Q: How does a nanobody grip a helical surface whose middle is greasy and whose edges are polar? The sequences are these.
Target, the SCP2 domain-containing protein from Actinomycetota: MSKWLSQEWLDETRKMAEGQPDRPGASARMQYVVTGAPDGDIEYYWVLENGKILESQLGRLDDAEVTLTTGYDDAMKIQKGELDANAAFMQGKVKVTGNMAKVMSLLPITNSPEYKQLQAEISAITEF
Starting nanobody: QVQLAESGGGLVQAGGSLRLSCAASGRTDSNFGNGWFRQAPGKERDFVAGIMVATGITYYADSVKGRFTITRDNYKNTLYLQMDSLKPEDTAVYYCKGIFFDRDRNEIIDVWGQGTLVTVSS

The predicted pose of the binder on its target:
């Protein structure tokens, strides 16, 4: 068990994601912002290359290509599987900015069975 | 400058059906997704149904699953909501929403219609 959105949690989730299929062209420098957490906003980033997470770190990525911003409570529901990520986007609960070609190439991944299975496995090891 | 216009609302008996339409005009270059929301008197606006344009995958609120169907006509750029087995608790103003890329602003924007009233009588 690791605390949600800690560096330990980011390291464990990157390791768990190593089993994901290769996804040619699914490469992006991704910034995540979780607003309104108990101790203030949380920022972290992924560097994706062909569907693999090369880096997963707390902090800001200077050259982020895509930024996703979500409120703390909604982000928790998404992580727990209580709110589908695409449904959240449709409802305006996930704000997305950045390179449009990258955004369009990444959207289908969140509907894949492999991604949904990974999210369930991550939720099982997460201390909320 | 995308504008959305809903139509098809009205008064219907419980158990009846209605079909709502949402026409988009003044389009942006990319439509990521479309949805229907509703607001009953004194309530917050609630999600009803959504469709992702790129994948065609649909999402429904539990309260309407199996009774409502969202579809999109690619040629007419029109979103539909087929509402069957209507109940009095479905009474609300129904709003259409679109998520578009606005090239002039270089950003993703939400666009809302003005709403269409659906009243379901017992």
């Amino acid at each position: 068990m690791s605390k949600w959105l800690s560096q330990e949690w980011l390291d464990e989730t990157r390791k768990m994601a190593e089993g994901q299929p290769d996804r040619p062209g699914a490469s992006a420098r991704m910034q995540y912002v979780v607003t309104g957490a108990p101790d203030g906003d949380i920022e972290y980033y992924w560097v994706l290359e062909n569907g693999k997470i090369l880096e997963s770190q707390l902090g800001r990525l200077d050259d982020a290509e895509v930024t996703l911003t979500t409120g703390y409570d909604d982000a928790m529901k998404i992580q727990k599987g209580e709110l589908d990520a695409n449904a959240a986007f449709m409802q305006g609960k996930v704000k997305v900015t950045g390179n449009m070609a990258k955004v369009m190439s990444l959207l289908p991944i969140t509907n894949s069975p492999e991604y949904k299975q990974l999210q369930a496995e991550i939720s099982a090891i997460t201390e909320f | 400058q995308v504008q959305l216009a809903e139509s098809g609302g009205g008064l219907v008996q419980a158990g009846g059906s209605l079909r709502l339409s949402c026409a988009a005009s003044g389009r942006t270059d990319s439509n990521f997704g479309n949805g229907w929301f509703r607001q009953a008197p004194g309530k917050e606006r609630d999600f009803v149904a959504g469709i992702m344009v790129a994948t065609g995958i649909t999402y429904y609120a539990d309260s309407v699953k199996g009774r409502f169907t969202i579809t999109r006509d690619n040629y007419k750029n029109t979103l539909y909501l087929q509402m069957d087995s209507l109940k009095p608790e479905d009474t609300a103003v129904y709003y259409c929403k679109g998520i578009f890329f606005d090239r002039d602003r270089n950003e993703i924007i939400d666009v809302w219609g003005q709403g269409t009233l659906v009243t379901v009588s017992s």

A: The middle of the site needs greasy side chains that fill it, while the amides, charges and exposed backbone around it need polar partners. The target's F89, M90, M100, M104 and L107 make up most of the greasy part; its N86, N99 and N111 supply amides, with D84 and K95 adding charge. Every structure and every verdict here is computed by a structure prediction model, not measured, so real binding remains unknown.

In the starting model, the binder's F32 (CDR1) sits against the target's F89, M100, V103 and M104. M52 and Y59 (CDR2) cover its helices, and I99, F101 and I108 (CDR3) add more greasy contact. K97 hydrogen-bonds to the backbone of the target's M90, and D110 pairs with its K95. Numbering runs sequentially along each chain, not by an antibody scheme. The start is the first reference.

Q: Take D110L, in CDR3. If this mutant were built, would it beat the reference at binding the target?

A: Probably not; it is predicted to fall short. D110 forms a salt bridge with the target's K95, and the model can't place L110 dependably. The likely reason is charge: leucine has none to offer a lysine. D110 stays.

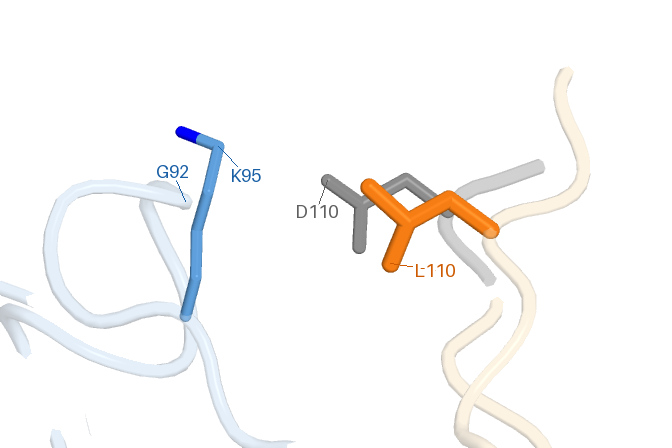
The D110L substitution, with the old side chain in gray, the new one in orange and the target's G92 and K95 in blue. Throughout, dashed lines are the polar contacts of just the one model drawn; the discussion ignores those that don't recur across predictions.

Q: Next, F32I plus G33R, neighbours in CDR1. Favourable or unfavourable for binding?

A: Unfavourable, by prediction. I32 keeps only the target's M104 from F32's contacts. G33 hardly meets the target, whereas R33 packs against its N86, F89 and M90 and hydrogen-bonds to N86. The whole pose shifts, and M52 loses the target's F89 and M90. Perhaps a charged side chain sits poorly among greasy ones, but the pair can't show which substitution does the harm. The reference is unchanged.

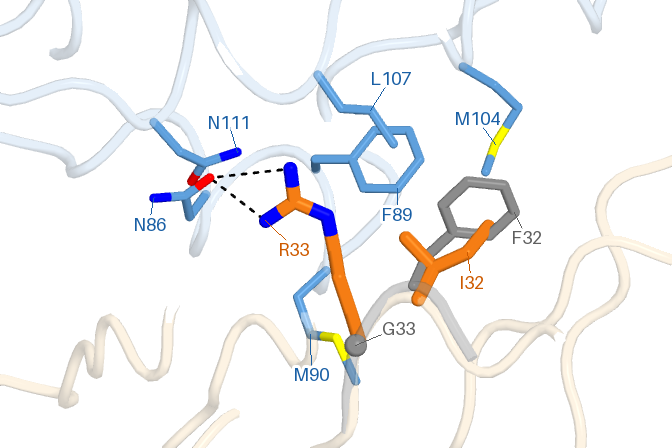
F32I plus G33R, with the old binder laid onto the new pose and the target's N86, F89, M90, M104, L107 and N111 drawn.

Q: Give me a call on I108L, in CDR3: keep, cut or indifferent?

A: Indifferent; predicted binding is flat. I108 packs against the target's V96, while L108 reaches its F89 and M100 instead. Leucine and isoleucine are equally greasy and the same size, which probably explains the tie. The reference keeps I108.

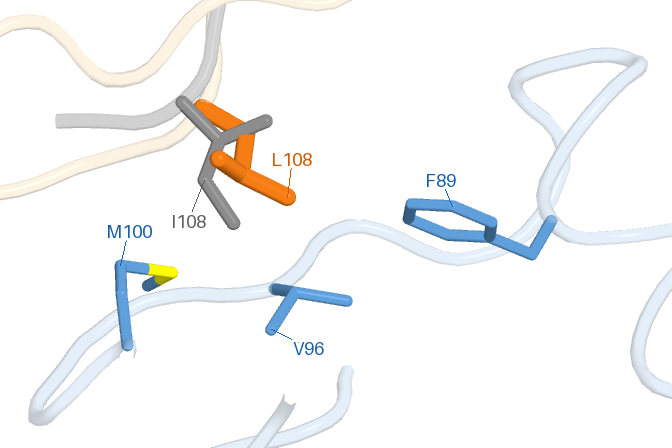
The I108L substitution beside the target's F89, V96 and M100.

Q: And I108V, at the same position: would this mutant bind more weakly than the reference, or more strongly?

A: Probably neither; the two are predicted to be roughly equal. V108 still packs against the target's V96, adds its M100, and forms a backbone-to-backbone hydrogen bond with V96. Valine is slightly smaller but just as nonpolar, so the site plausibly tolerates the trim. I108 stays in the reference.

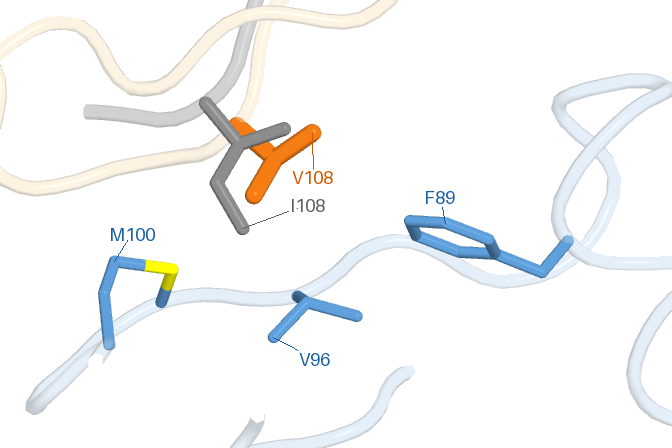
The I108V substitution beside the target's F89, V96 and M100.

Q: Now G33M, in CDR1. Relative to the reference, is it a tighter or a looser binder?

A: Tighter, and by a large margin, in the prediction. G33 has almost no contact with the target; M33 packs against its N86, F89 and M90. Methionine probably helps by putting a long, uncharged side chain where glycine has none. Elsewhere, F101 gains the target's A101 and M104, and N106 gains a hydrogen bond to its N99, though M52 gives up F89 and M90. G33M is carried forward, so the reference now has M33.

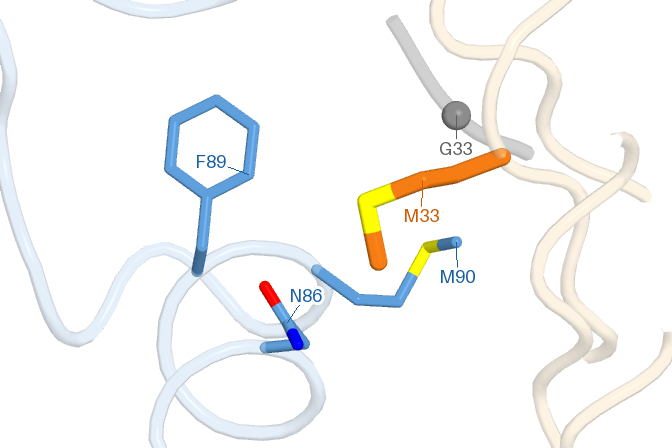
The G33M substitution beside the target's N86, F89 and M90.

Q: From that reference, M33F. Assuming it were built, would it beat the reference?

A: Probably not; it is predicted to be far worse. F33 packs against the same target residues as M33: N86, F89 and M90. The visible losses are next door, where F32 no longer meets the target's F89 and F101 no longer meets its A101 and M104. A bulky ring may crowd those neighbours, though that is an inference. M33 stays.

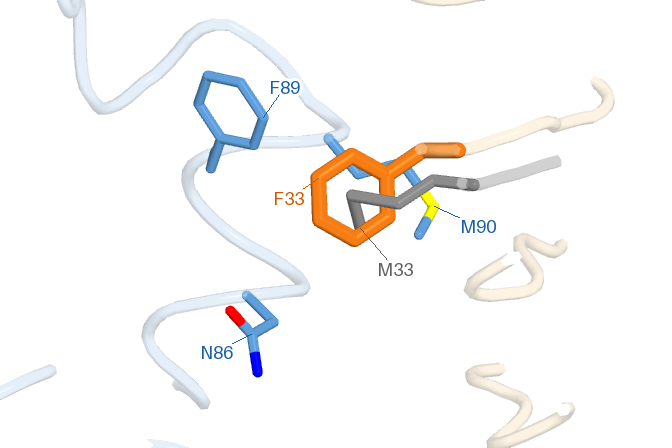
The M33F substitution beside the target's N86, F89 and M90.

Q: F32I on its own, with M33 in place: favourable or unfavourable?

A: Neither; it looks neutral in the prediction. F32 now packs against the target's F89, M104 and L107, and I32 keeps only M104. I57 also loses the target's N111. The contacts alone would suggest a loss, so they don't explain the tie; perhaps it is enough that isoleucine is still greasy. The reference keeps F32.

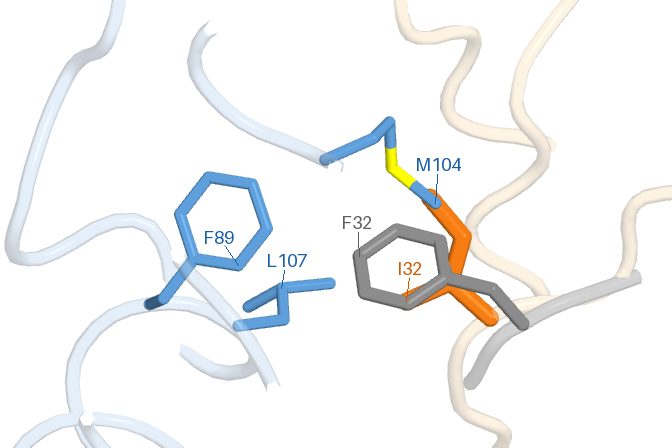
The F32I substitution beside the target's F89, M104 and L107.

Q: M52Y, in CDR2: keep, cut or indifferent?

A: Cut; binding is predicted to worsen. M52 packs against the target's N86. Y52 does too, adding a hydrogen bond to N86 and packing against L107 and P108. Meanwhile N106, in CDR3, loses its hydrogen bonds to the target's N99 and to the backbone of A101. Those losses may outweigh what the larger, more polar side chain gains. M52 stays.

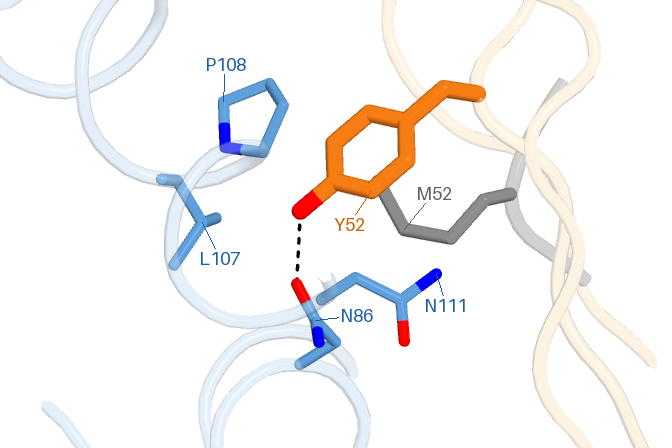
The M52Y substitution beside the target's N86, L107, P108 and N111.

Q: N34L, in CDR1: weaker than the reference, or stronger?

A: Weaker, most likely, according to the prediction. Both N34 and L34 only graze the target's M90, so the contacts don't explain the drop. Replacing a polar side chain with a greasy one may disturb the binder itself, but nothing here shows that directly. N34 stays.

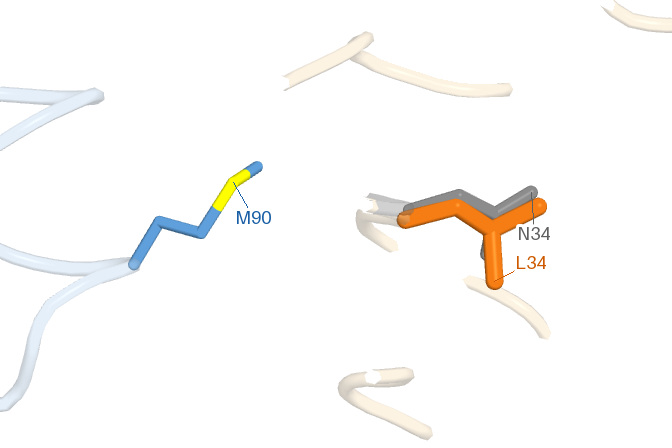
The N34L substitution beside the target's M90.

Q: Y59R in CDR2 plus I108W in CDR3: a tighter or a looser binder?

A: Looser, by a large predicted margin. Y59 packs against the target's D84 and A87. R59 touches those and also N86 and M90, with a salt bridge to D84 and a hydrogen bond to N111, but it sits near K116, which carries the same charge. W108 keeps the target's M100 and loses the M104 contact that I108 has. The pose shifts, and M33 loses the target's N86. Repulsion from K116 may contribute, but the substitutions can't be separated. Neither is carried forward.

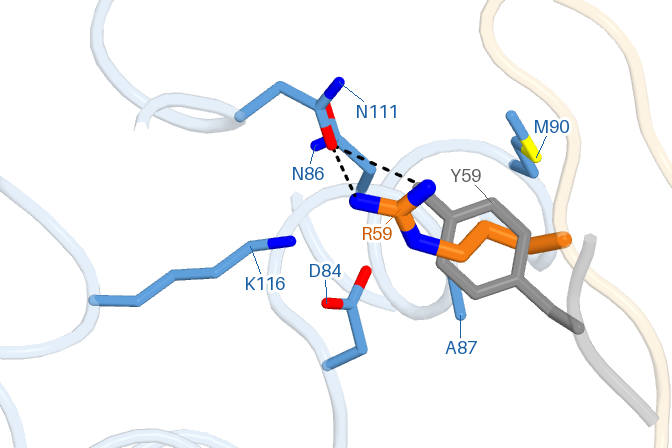
The Y59R substitution from the Y59R plus I108W mutant, beside the target's D84, N86, A87, M90, N111 and K116.

Q: G35Y in CDR1 plus I99V in CDR3. If built, would this mutant beat the reference?

A: Probably not; it is predicted to be far worse. G35 only skims the target's M90, while I99 packs against its F89 and M90. In the mutant, the model places neither Y35 nor V99 dependably. A large ring where glycine has no side chain is a plausible cause, since valine is a small change from isoleucine, but no single-substitution mutant confirms it. G35 and I99 stay.

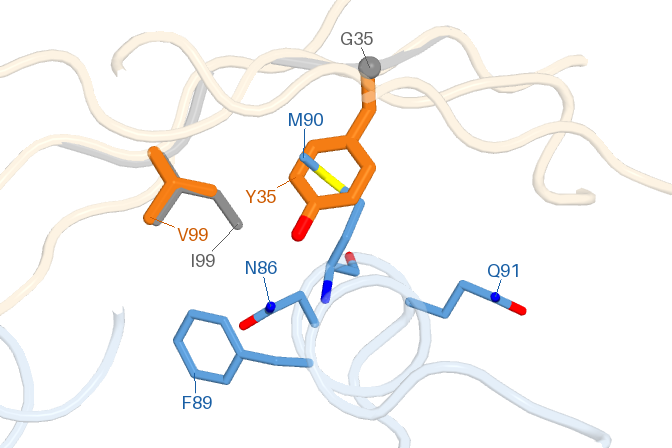
G35Y plus I99V, laid onto the earlier design's pose, with the target's N86, F89, M90 and Q91 drawn.

Q: N106D, in CDR3: favourable or unfavourable?

A: Favourable, by prediction. N106 hydrogen-bonds to the target's N99 and to the backbone of its M100 and A101, and packs against M100. D106 gives up N99 but keeps the rest. Nearby, Y59 gains a hydrogen bond to the target's N86, and I108 gains its F89. The negative charge may suit those backbone contacts better than a neutral amide does. N106D is carried forward, so the reference now has M33 and D106.

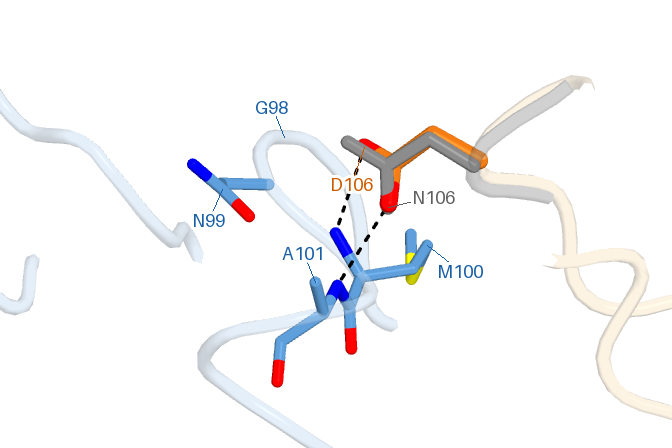
The N106D substitution beside the target's G98, N99, M100 and A101.

Q: F32H in CDR1 plus D106P in CDR3: keep, cut or indifferent?

A: Cut; binding is predicted to be far worse. H32 keeps the target's M104 but loses F89 and L107. P106 only brushes G98 and M100, without D106's hydrogen bonds to the backbone of M100 and A101. Proline's side chain has no polar group to replace them, which probably hurts, though the share due to histidine is unknown. F32 and D106 stay.

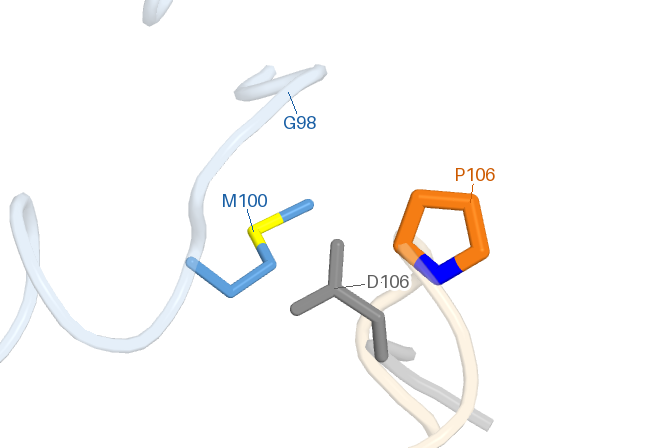
The D106P substitution from the F32H plus D106P mutant, with the old binder laid onto the new pose and the target's G98 and M100 drawn.

Q: F101L plus I108V, both in CDR3: weaker than the reference, or stronger?

A: Weaker, most likely, and by a large predicted margin. F101 packs against the target's M100, A101 and M104; L101 loses A101. V108 keeps M100 but loses the F89 contact of I108. D106 also loses its hydrogen bond to the backbone of A101. I108V alone looked neutral in the starting design, so losing the ring at 101 is the likelier problem, but this pair doesn't prove it. F101 and I108 stay.

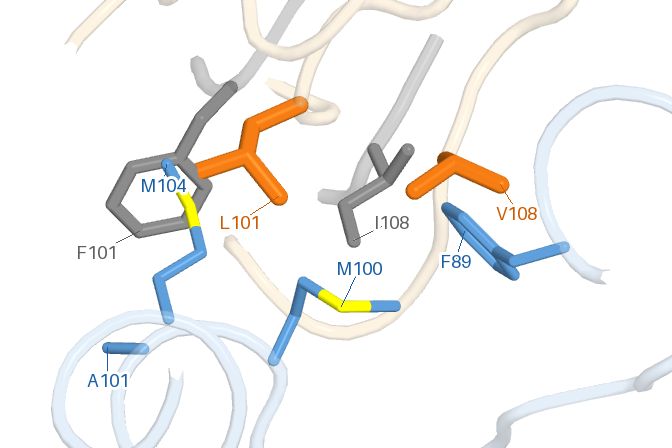
F101L plus I108V beside the target's F89, M100, A101 and M104.

Q: A54D plus I57S, both in CDR2: a tighter or a looser binder?

A: Tighter, in the prediction. Neither A54 nor D54 holds a steady contact with the target, and S57 gives up the packing of I57 against its N111. The contacts therefore don't explain the gain, and the two substitutions can't be told apart. Both are carried forward, so the reference now has M33, D54, S57 and D106.

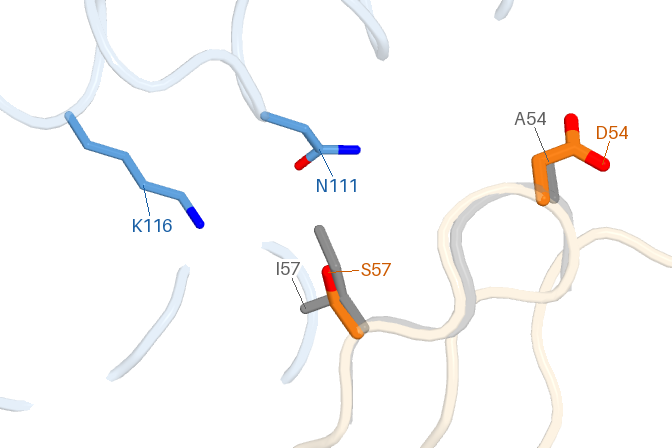
A54D plus I57S beside the target's N111 and K116.

Q: Y59F, in CDR2. If built, would it beat the reference?

A: Probably not; they are predicted to be even. Y59 packs against the target's D84, N86, A87 and M90 and hydrogen-bonds to N86. F59 loses that hydrogen bond and the M90 contact but keeps the other packing. Phenylalanine is tyrosine without the hydroxyl, so the ring probably matters more here than the polar group. The reference keeps Y59.

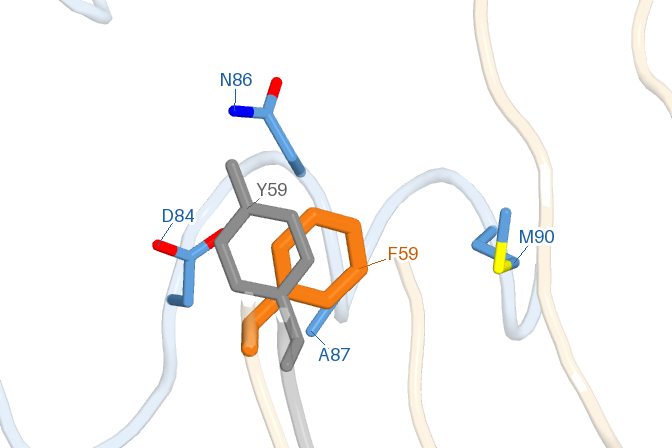
The Y59F substitution beside the target's D84, N86, A87 and M90.

Q: Last, I51S, in CDR2: favourable or unfavourable?

A: Neither; it is predicted to be neutral. I51 and S51 both just graze the target's M90, so there is probably little contact to lose. I51 stays.

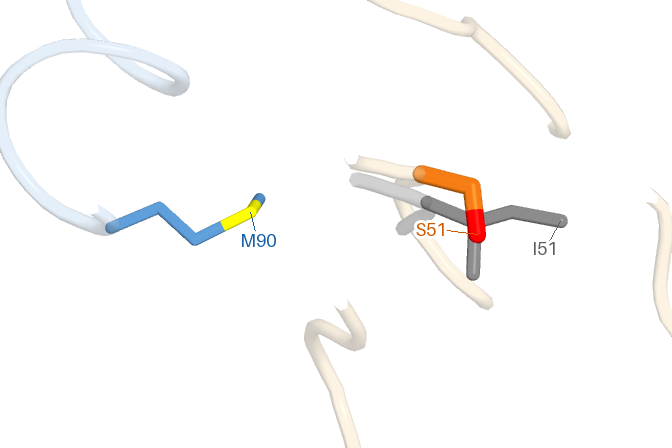
The I51S substitution beside the target's M90.

Q: Which design comes out best, then?

A: The one carrying G33M, A54D, I57S and N106D, predicted to bind far better than the start.
Best design: QVQLAESGGGLVQAGGSLRLSCAASGRTDSNFMNGWFRQAPGKERDFVAGIMVDTGSTYYADSVKGRFTITRDNYKNTLYLQMDSLKPEDTAVYYCKGIFFDRDRDEIIDVWGQGTLVTVSS

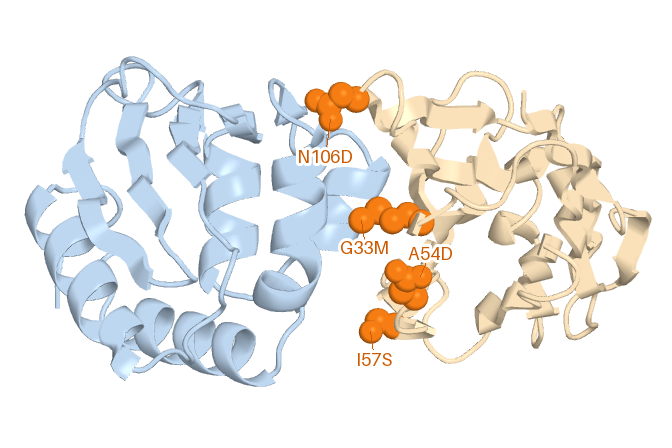
The whole final complex, with the target in pale blue, the binder in pale orange and the side chains that differ from the start as orange spheres.

Q: What does this target want from a binder?

A: The predictions favor a greasy core with a few well-placed polar contacts. Position 33 matters most clearly: methionine against the target's N86, F89 and M90 is favored over both glycine and phenylalanine. Around it, F32, I99, F101 and I108 cover the target's F89 and its methionines. Positions 32 and 108 tolerate other greasy side chains, while keeping the ring at 101 looks prudent, though F101L was only tried alongside I108V.

At 59, an aromatic ring is enough, with or without its hydroxyl. At 52, methionine is favored over tyrosine. At 106, aspartate is favored over asparagine, with hydrogen bonds to the backbone of the target's M100 and A101. K97 makes a similar bond to the backbone of M90, but no substitution tests it. D110 is worth keeping for the target's K95, on evidence from the starting design only. Aspartate at 54 and serine at 57 help as a pair, for reasons the contacts don't show.

The predictions advise against leucine at 34 or 110 and a bulky ring at 33. They also caution against arginine at 33 or 59, tyrosine at 35, proline at 106 and tryptophan at 108, though each of these was seen only in a paired mutant, so the blame is less certain.